Engineering a nanobody against a Fis family transcriptional regulator

The target was a Fis family transcriptional regulator from Halorhodospira, or possibly one domain of it: MPERFSGAGRALISTVCTATTLLLAGAVQAAGGVDINAASADELASVLNGVGEARAEAIIEEREANGPFQDAEDLSRVSGVGPATLEENREQIRVDGAD

The starting binder was a nanobody of 126 residues: DVQLVESGGGLVQAGGSLRVSCAASGRTISDYTMGWFRQAPGKEREFVAAIPPFTGKTYYADSVKGRFTISRDSAKNTVYLQMNSLKPEDTAVYYCAARRRGAGGRITEPDSYNYWGQGTQVTVSS

Backbone model:
């Protein structure tokens, strides 16, 4: 687990190609979920349960057409995102006001 | 990357109709939001209509809603703007534009579009 390789040729071997590590690295950077006003389609589909690539693209289209989401509930303006999807993902949805 | 060529502009009397076309080449428009903008003399380029690639929804400026229709023919890689009930204030150069999905910004903002045609003149006489 050689984060200790940074100073003396300690390479970040922890960047090995485990899918779990890559997902956790992305999730750690977006800790507490995903910002629906800034995330890419890949990030949305990776973090939000029940949201595939098509629905993730629809989220991006909606925010570009009608403006950023004001809160998590506002995601419902996207076709195919209903109450069940919102409830399932509520703790993963971030709406950062600074963005 | 994508090249856009407008056609179909011309002189038409008020109340008339005209269809302008935007032929795309270099890349298929299936991954792009396609938009129409217009610029009248002495004014800034303004949004007219857009059609994003995934939902199929169409968006219009308030000034043209109910009169103009944007559509896409993916087989011909072409976008159309059907303009009905034309008014003298619709007189402008009409530009076709394309932006990649997820490019950021708003589809109504000209600065969010990366590719532009040279424009086609539409003149509506009273």
């Amino acid at each position: 687990m050689p984060e200790r390789f940074s100073g003396a040729g300690r390479a970040l071997i922890s960047t090995v190609c485990t899918a779990t590590t890559l997902l956790l690295a992305g999730a750690v950077q977006a800790a507490g979920g995903v910002d629906i006003n800034a995330a890419s389609a890949d990030e949305l589909a990776s973090v939000l349960n029940g949201v595939g690539e098509a629905r993730a693209e629809a989220i991006i289209e909606e925010r570009e057409a009608n403006g950023p989401f004001q809160d998590a509930e506002d995601l419902s303006r996207v076709s195919g995102v209903g109450p069940a999807t919102l409830e399932e993902n509520r703790e993963q949805i971030r709406v950062d006001g600074a963005d | 990357d994508v090249q856009l060529v407008e056609s179909g502009g011309g002189l038409v009397q008020a109340g008339g109709s005209l269809r302008v076309s935007c032929a795309a080449s270099g890349r298929t428009i299936s991954d792009y939001t396609m938009g129409w903008f217009r610029q009248a003399p002495g004014k800034e380029r303004e949004f007219v209509a857009a059609i994003p690639p995934f939902t199929g929804k169409t968006y219009y400026a308030d000034s043209v809603k109910g009169r103009f229709t944007i559509s896409r023919d993916s087989a011909k890689n072409t976008v159309y703007l059907q303009m009905n009930s034309l008014k003298p204030e619709d007189t402008a150069v009409y530009y076709c534009a394309a932006r990649r999905r997820g490019a950021g910004g708003r589809i109504t903002e000209p600065d969010s579009y990366n590719y532009w045609g040279q424009g086609t003149q539409v003149t509506v006489s009273s």

The site was an acidic stretch of target helix and the loop just beyond it. Its glutamates E57, E61, E62 and E64 offered negative charges and hydrogen bond acceptors, while A58 and A65 offered small nonpolar patches. Residues are numbered sequentially along each chain, without an antibody numbering scheme. All structures and effects on binding were computed, and none was measured.

The nanobody used two loops, CDR2 and CDR3. In CDR2, F54 lay against target E57, P52 and T55 met target E61, K57 formed a salt bridge with target E62, and Y59 covered target A65. In CDR3, R101 paired with target E57, and R106 reached the end of the helix. Target E64 was held by binder R99 and the backbone of binder G102, A103, G104 and I107. Each mutant was made from the running best, initially this design, and compared with it.

The Y59→Q mutant showed greatly reduced predicted binding. The tyrosine had rested on target A65, and with glutamine the nanobody could not be placed reliably. An aromatic ring can cover an alanine methyl group with a broad, rigid face, which a flexible amide probably could not replace.

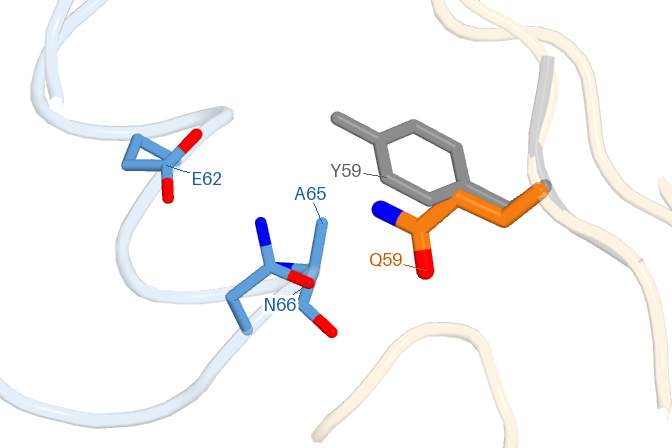
Y59→Q is laid onto the earlier pose, with the old side chain in gray, the new one in orange, and target E62, A65 and N66 in blue. Only one of the repeated predictions is pictured each time, with dashes for its possible hydrogen bonds; the text follows the consensus of the predictions, so the two can differ.

With R101→W, the nanobody was predicted to end up binding far worse. The arginine had both lain along target E57 and formed a salt bridge with it. No dependable complex emerged for the mutant, but tryptophan cannot supply that charge, and its rigid bulk may also have fitted poorly.

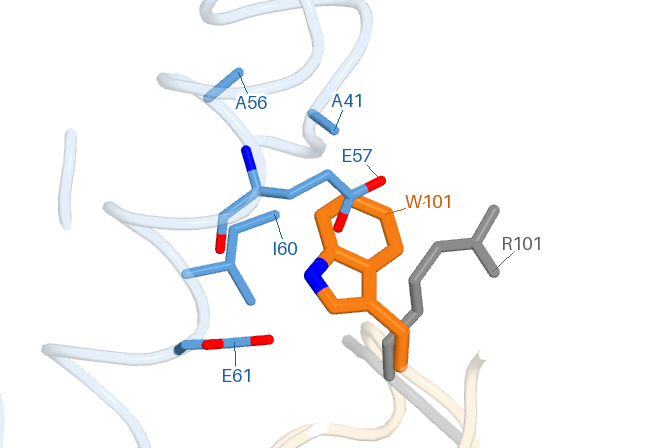
R101→W is superimposed on the earlier pose near target E57, I60 and E61.

The modeled interface after F54→R/Y59→H/G102→V was plausibly less stable. The original residues had contacted target E57 and E61, A65, and E64, respectively, and the mutant's position was uncertain. Histidine may have covered the alanine less well, or valine may have restricted a backbone shape open to glycine, but the effects could not be separated here.

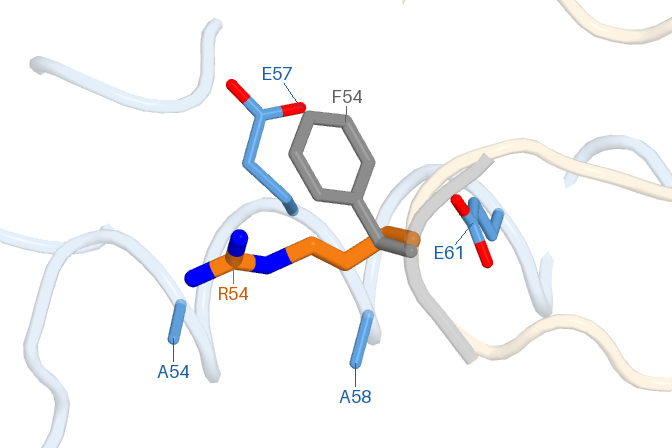
F54→R from the triple mutant is laid onto the earlier pose beside target A54, E57, A58 and E61.

For T55→L/G102→N/G105→F, predicted binding went down sharply, leaving no trustworthy arrangement of the chains. Binder T55 had fitted against target A58 and hydrogen bonded to target E61, and leucine lacks its hydroxyl. Binder G102 had bonded to target E64 through its backbone, while G105 only grazed that residue. Side chains at either glycine could have distorted the loop, so no single mutation could be blamed.

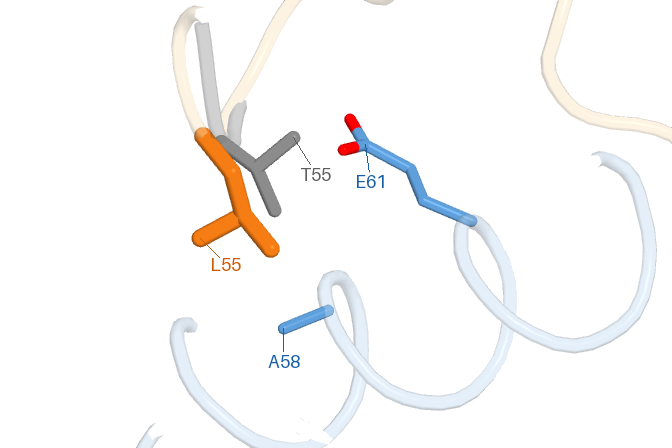
T55→L is overlaid on the earlier pose next to target A58 and E61.

Against the target, the P53→R/R106→H mutant was predicted to perform far worse than the running best. Binder P53 had scarcely reached target E61, whereas R106 had hydrogen bonded to the backbone of target E64 and A65 and leaned on target N66 and G67. The new contacts could not be established. Losing either proline's rigidity or arginine's reach might have been responsible.

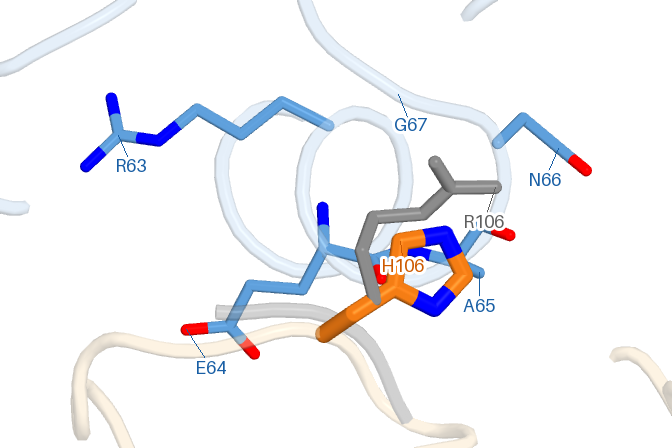
R106→H is shown with target residues R63 through G67.

Once F54→R was made alone, the predicted interaction stayed about as strong as in the running best. Arginine kept the backbone hydrogen bond to target E61, added a salt bridge to target E57, and spread over target A54, A58 and E61. Elsewhere, binder R101 gained contact with target E61, but binder G104 lost its bond to target E64. The added contacts brought no net benefit, and the mutation was not kept. Its neutrality suggested that the earlier triple mutant containing it had suffered from its other mutations.

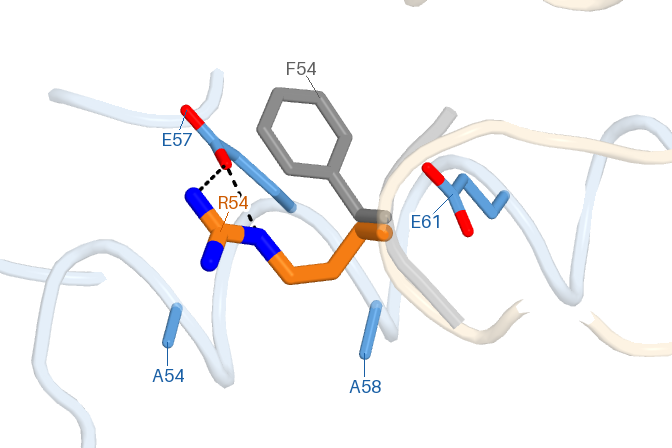
F54→R alone is shown beside target A54, E57, A58 and E61.

The F54→Q mutant showed improved predicted binding and became the running best. Glutamine touched target A54 and E57 and retained the backbone bond to target E61. Binder R101 now lay against target I60 and E61 and formed a salt bridge to E61 as well as E57, although hydrogen bonds from binder G104 to target E64 and from binder R106 to target A65 disappeared. A neutral polar side chain may have suited this charged surface while letting R101 settle more favorably.

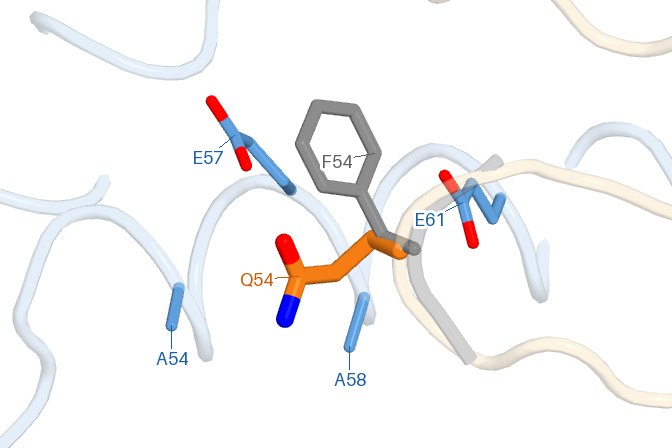
F54→Q is shown beside target A54, E57, A58 and E61.

As for Y59→N, the nanobody ended up with far weaker predicted binding. The tyrosine's contact with target A65 gave way to a complex too uncertain to interpret. Asparagine is a small amide and fared like glutamine, supporting the inference that this position needed the ring's broad surface.

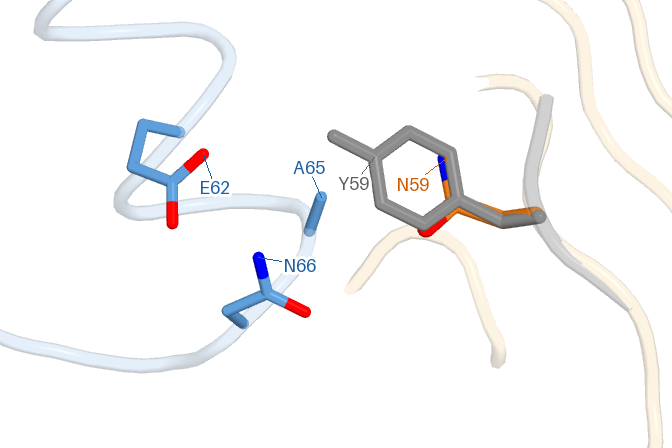
Y59→N is laid onto the earlier pose near target E62, A65 and N66.

After P53→A/R101→K/R106→Y, the modeled interface was plausibly much less stable. Binder R101 had spanned target E57, I60 and E61, binder R106 had touched target E64 and G67, and binder P53 had only brushed target E61. The mutant had no well-defined placement. Lysine preserves charge but lacks arginine's broad guanidinium group, which offered one possible explanation among the three changes.

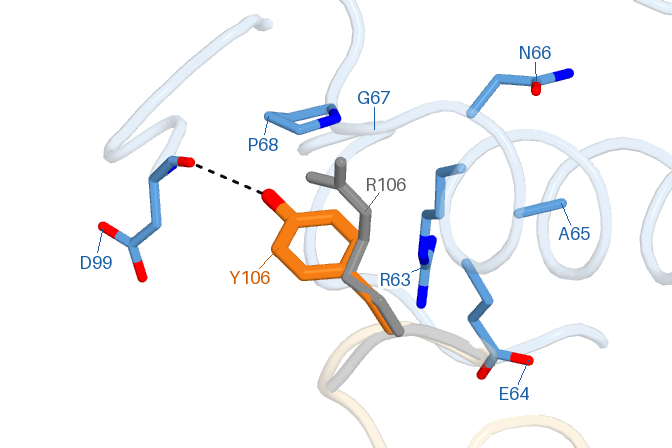
R106→Y from the triple mutant is shown with target R63 through P68 and target D99.

With Y59→R/R101→E/R106→H, predicted binding fell steeply, and no reliable docking remained. The mutations removed the ring over target A65, shortened the side chain beside target E64 and G67, and reversed the charge facing target E57 and E61. Repulsion from those glutamates was a likely contributor, though it was not isolated.

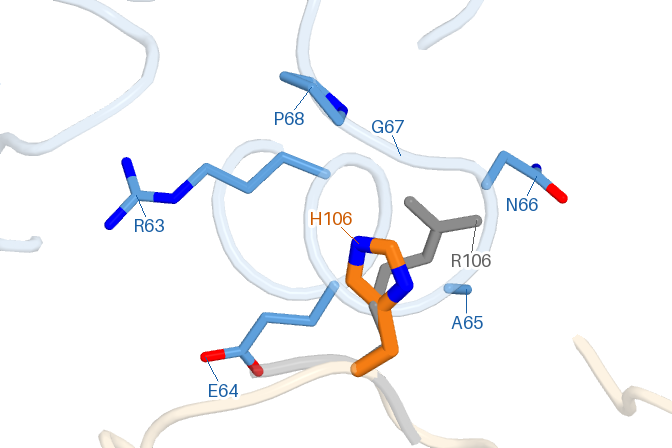
R106→H is superimposed on the earlier pose alongside target R63 through P68.

The R99→K/R106→Y mutant was predicted to outperform the running best, and both mutations were carried forward. Lysine maintained the salt bridge to target E64. Tyrosine kept the contacts with target E64 and G67 and extended them to P68. Aromatic rings often sit well against glycine and proline, making this a reasonable source of the gain, although K99 could also have contributed. Tyrosine at 106 was evidently tolerable, which shifted suspicion in the earlier triple mutant toward P53→A and R101→K.

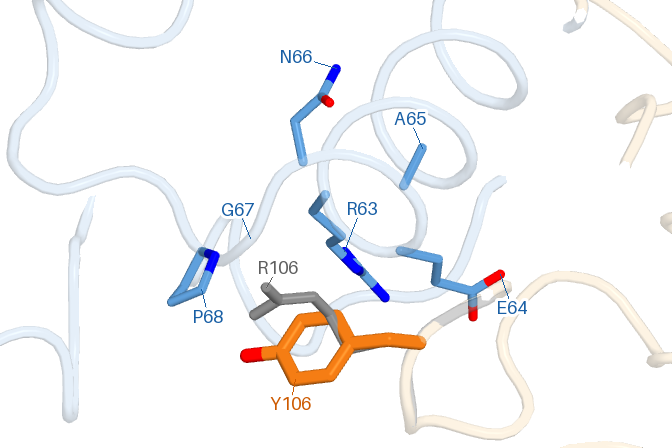
R106→Y is shown with target R63, E64, A65, N66, G67 and P68.

Once Q54→L/R101→S/G102→Y was introduced, the predicted interaction was severely undermined. Leucine still touched target E57 and A58 but no longer A54. Serine lost the salt bridges to target E57 and E61 and merely skimmed target E64, and binder P53 lost contact with target E61. The new Y102 kept its backbone bond to target E64 and covered target E57, I60 and E61, the surface that arginine had vacated. Covering that patch without pairing its charges was apparently insufficient, though all three mutations could have mattered.

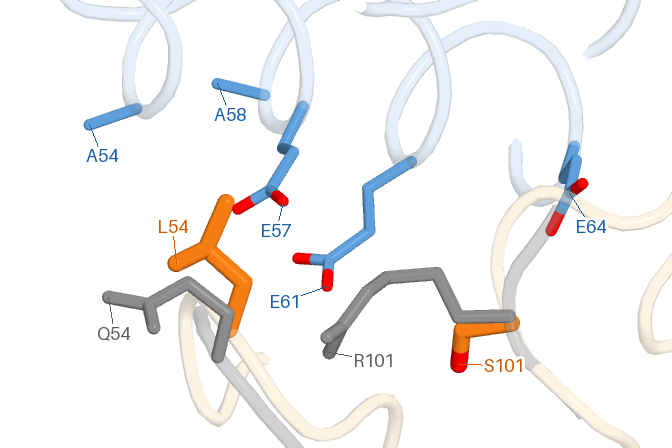
Q54→L and R101→S are shown near target A54, E57, A58, E61 and E64, with the old binder laid onto the new pose.

The P110→E/D111→S/N114→D mutant showed better predicted binding and became the running best. None of these CDR3 positions made a lasting contact with the target before or after, so the contacts did not explain the gain. An indirect effect on loop shape was possible.

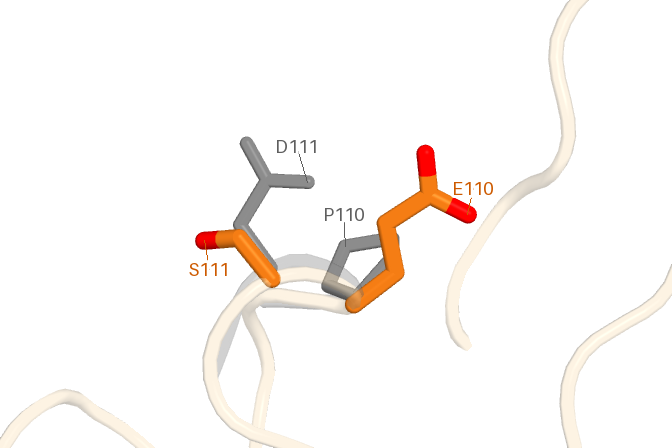
P110→E and D111→S are shown with no target residue near enough to draw.

In the case of Y106→N, the nanobody was expected to bind far worse. The ring had lain across target E64, G67 and P68, and without it the model settled on no credible complex. Asparagine was probably too short to cover the junction of helix and loop, which both arginine and tyrosine had reached.

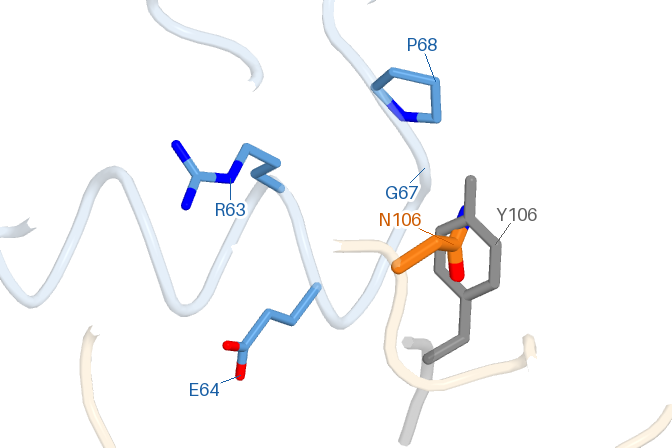
Y106→N is shown beside target R63, E64, G67 and P68.

The computed interface after R101→K alone was plausibly far less stable. Lysine retained the contact and salt bridge with target E57 but lost target I60 and E61. Binder P53 and T55 also ceased to nestle against target E61, although binder Q54 gained contact there. Positive charge alone was therefore insufficient. Arginine's longer, forked side chain probably mattered because it could join glutamates a helical turn apart.

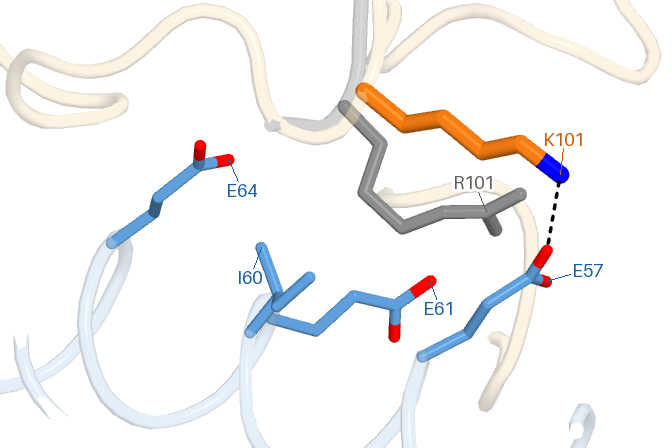
R101→K is shown among target E57, I60, E61 and E64.

For Q54→E/K57→Q/Y59→L, predicted binding dropped greatly, and the mutant's contacts could not be assigned. The mutations put a negative charge where the binder had met target E57, removed the positive partner of target E62, and replaced the ring over target A65 with a branched aliphatic group. Each was a plausible liability, but their shares remained unknown.

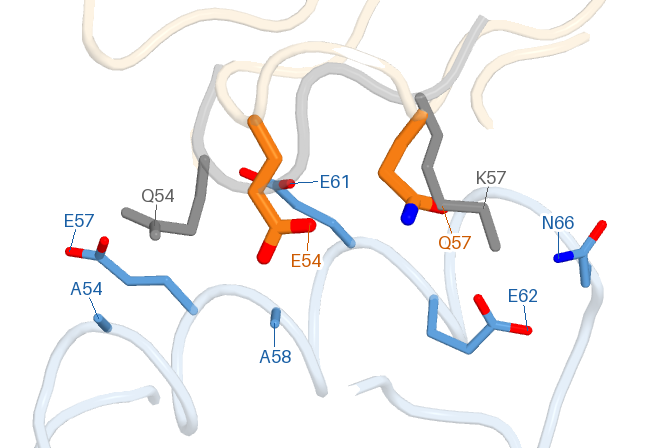
Q54→E and K57→Q are laid onto the earlier pose near target A54, E57, A58, E61, E62 and N66.

Against the target, the T55→R mutant performed far worse in the predictions than the running best. Threonine had fitted against target A58 and E61 and bonded to E61 through both backbone and side chain. Arginine made no persistent contact, and the nanobody shifted, separating binder P53 from target E61 and binder Q54 from target A54 and E57. Despite the nearby negative charge, this position seemed to have room only for a small residue.

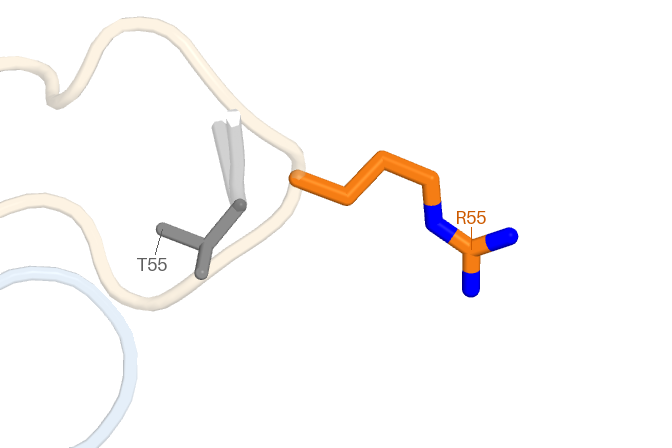
T55→R is shown with the old binder laid onto the new pose and no target residue close enough to draw.

The best design overall carried F54→Q/R99→K/R106→Y/P110→E/D111→S/N114→D. It had a confidently modeled interface and was predicted to bind far better than the starting nanobody.

Its sequence was: DVQLVESGGGLVQAGGSLRVSCAASGRTISDYTMGWFRQAPGKEREFVAAIPPQTGKTYYADSVKGRFTISRDSAKNTVYLQMNSLKPEDTAVYYCAAKRRGAGGYITEESSYDYWGQGTQVTVSS

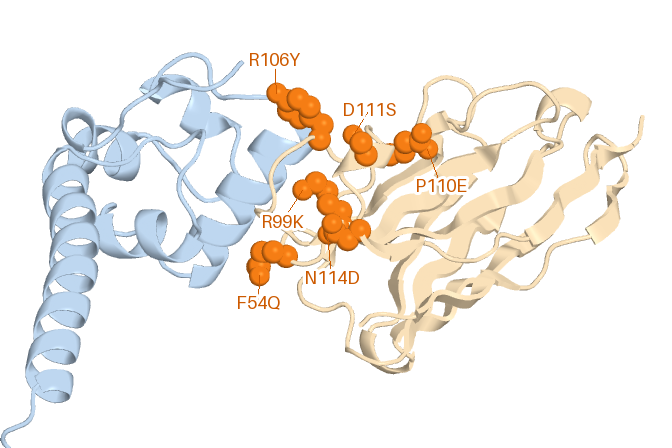
The whole final complex is shown with the target in pale blue, the binder in pale orange, and the side chains that differ from the start as orange spheres.

Taken together, the predictions favored a binder that matched the acidic helix in shape as well as charge. In CDR3, this meant arginine at 101 spanning target E57 and E61, and lysine at 99 paired with target E64, together with tyrosine at 106 over target G67 and P68. The backbone of binder G102, G104 and I107 completed the hold on target E64. In CDR2, they favored neutral glutamine at 54, the small hydroxyl-bearing threonine at 55, and tyrosine at 59 over target A65, with K57 retained opposite target E62. Binder E110, S111 and D114 were favored as a group, for no reason visible at the interface.

The predictions disfavored replacing binder R101, even with lysine, exchanging either interface tyrosine for a smaller amide, or putting a long side chain at 55. Every mutant that replaced binder G102 also fared worse, although that change was never tested alone. Adding positive charge was no general remedy on this acidic surface, since arginine brought no predicted gain at binder position 54 and a large loss at 55.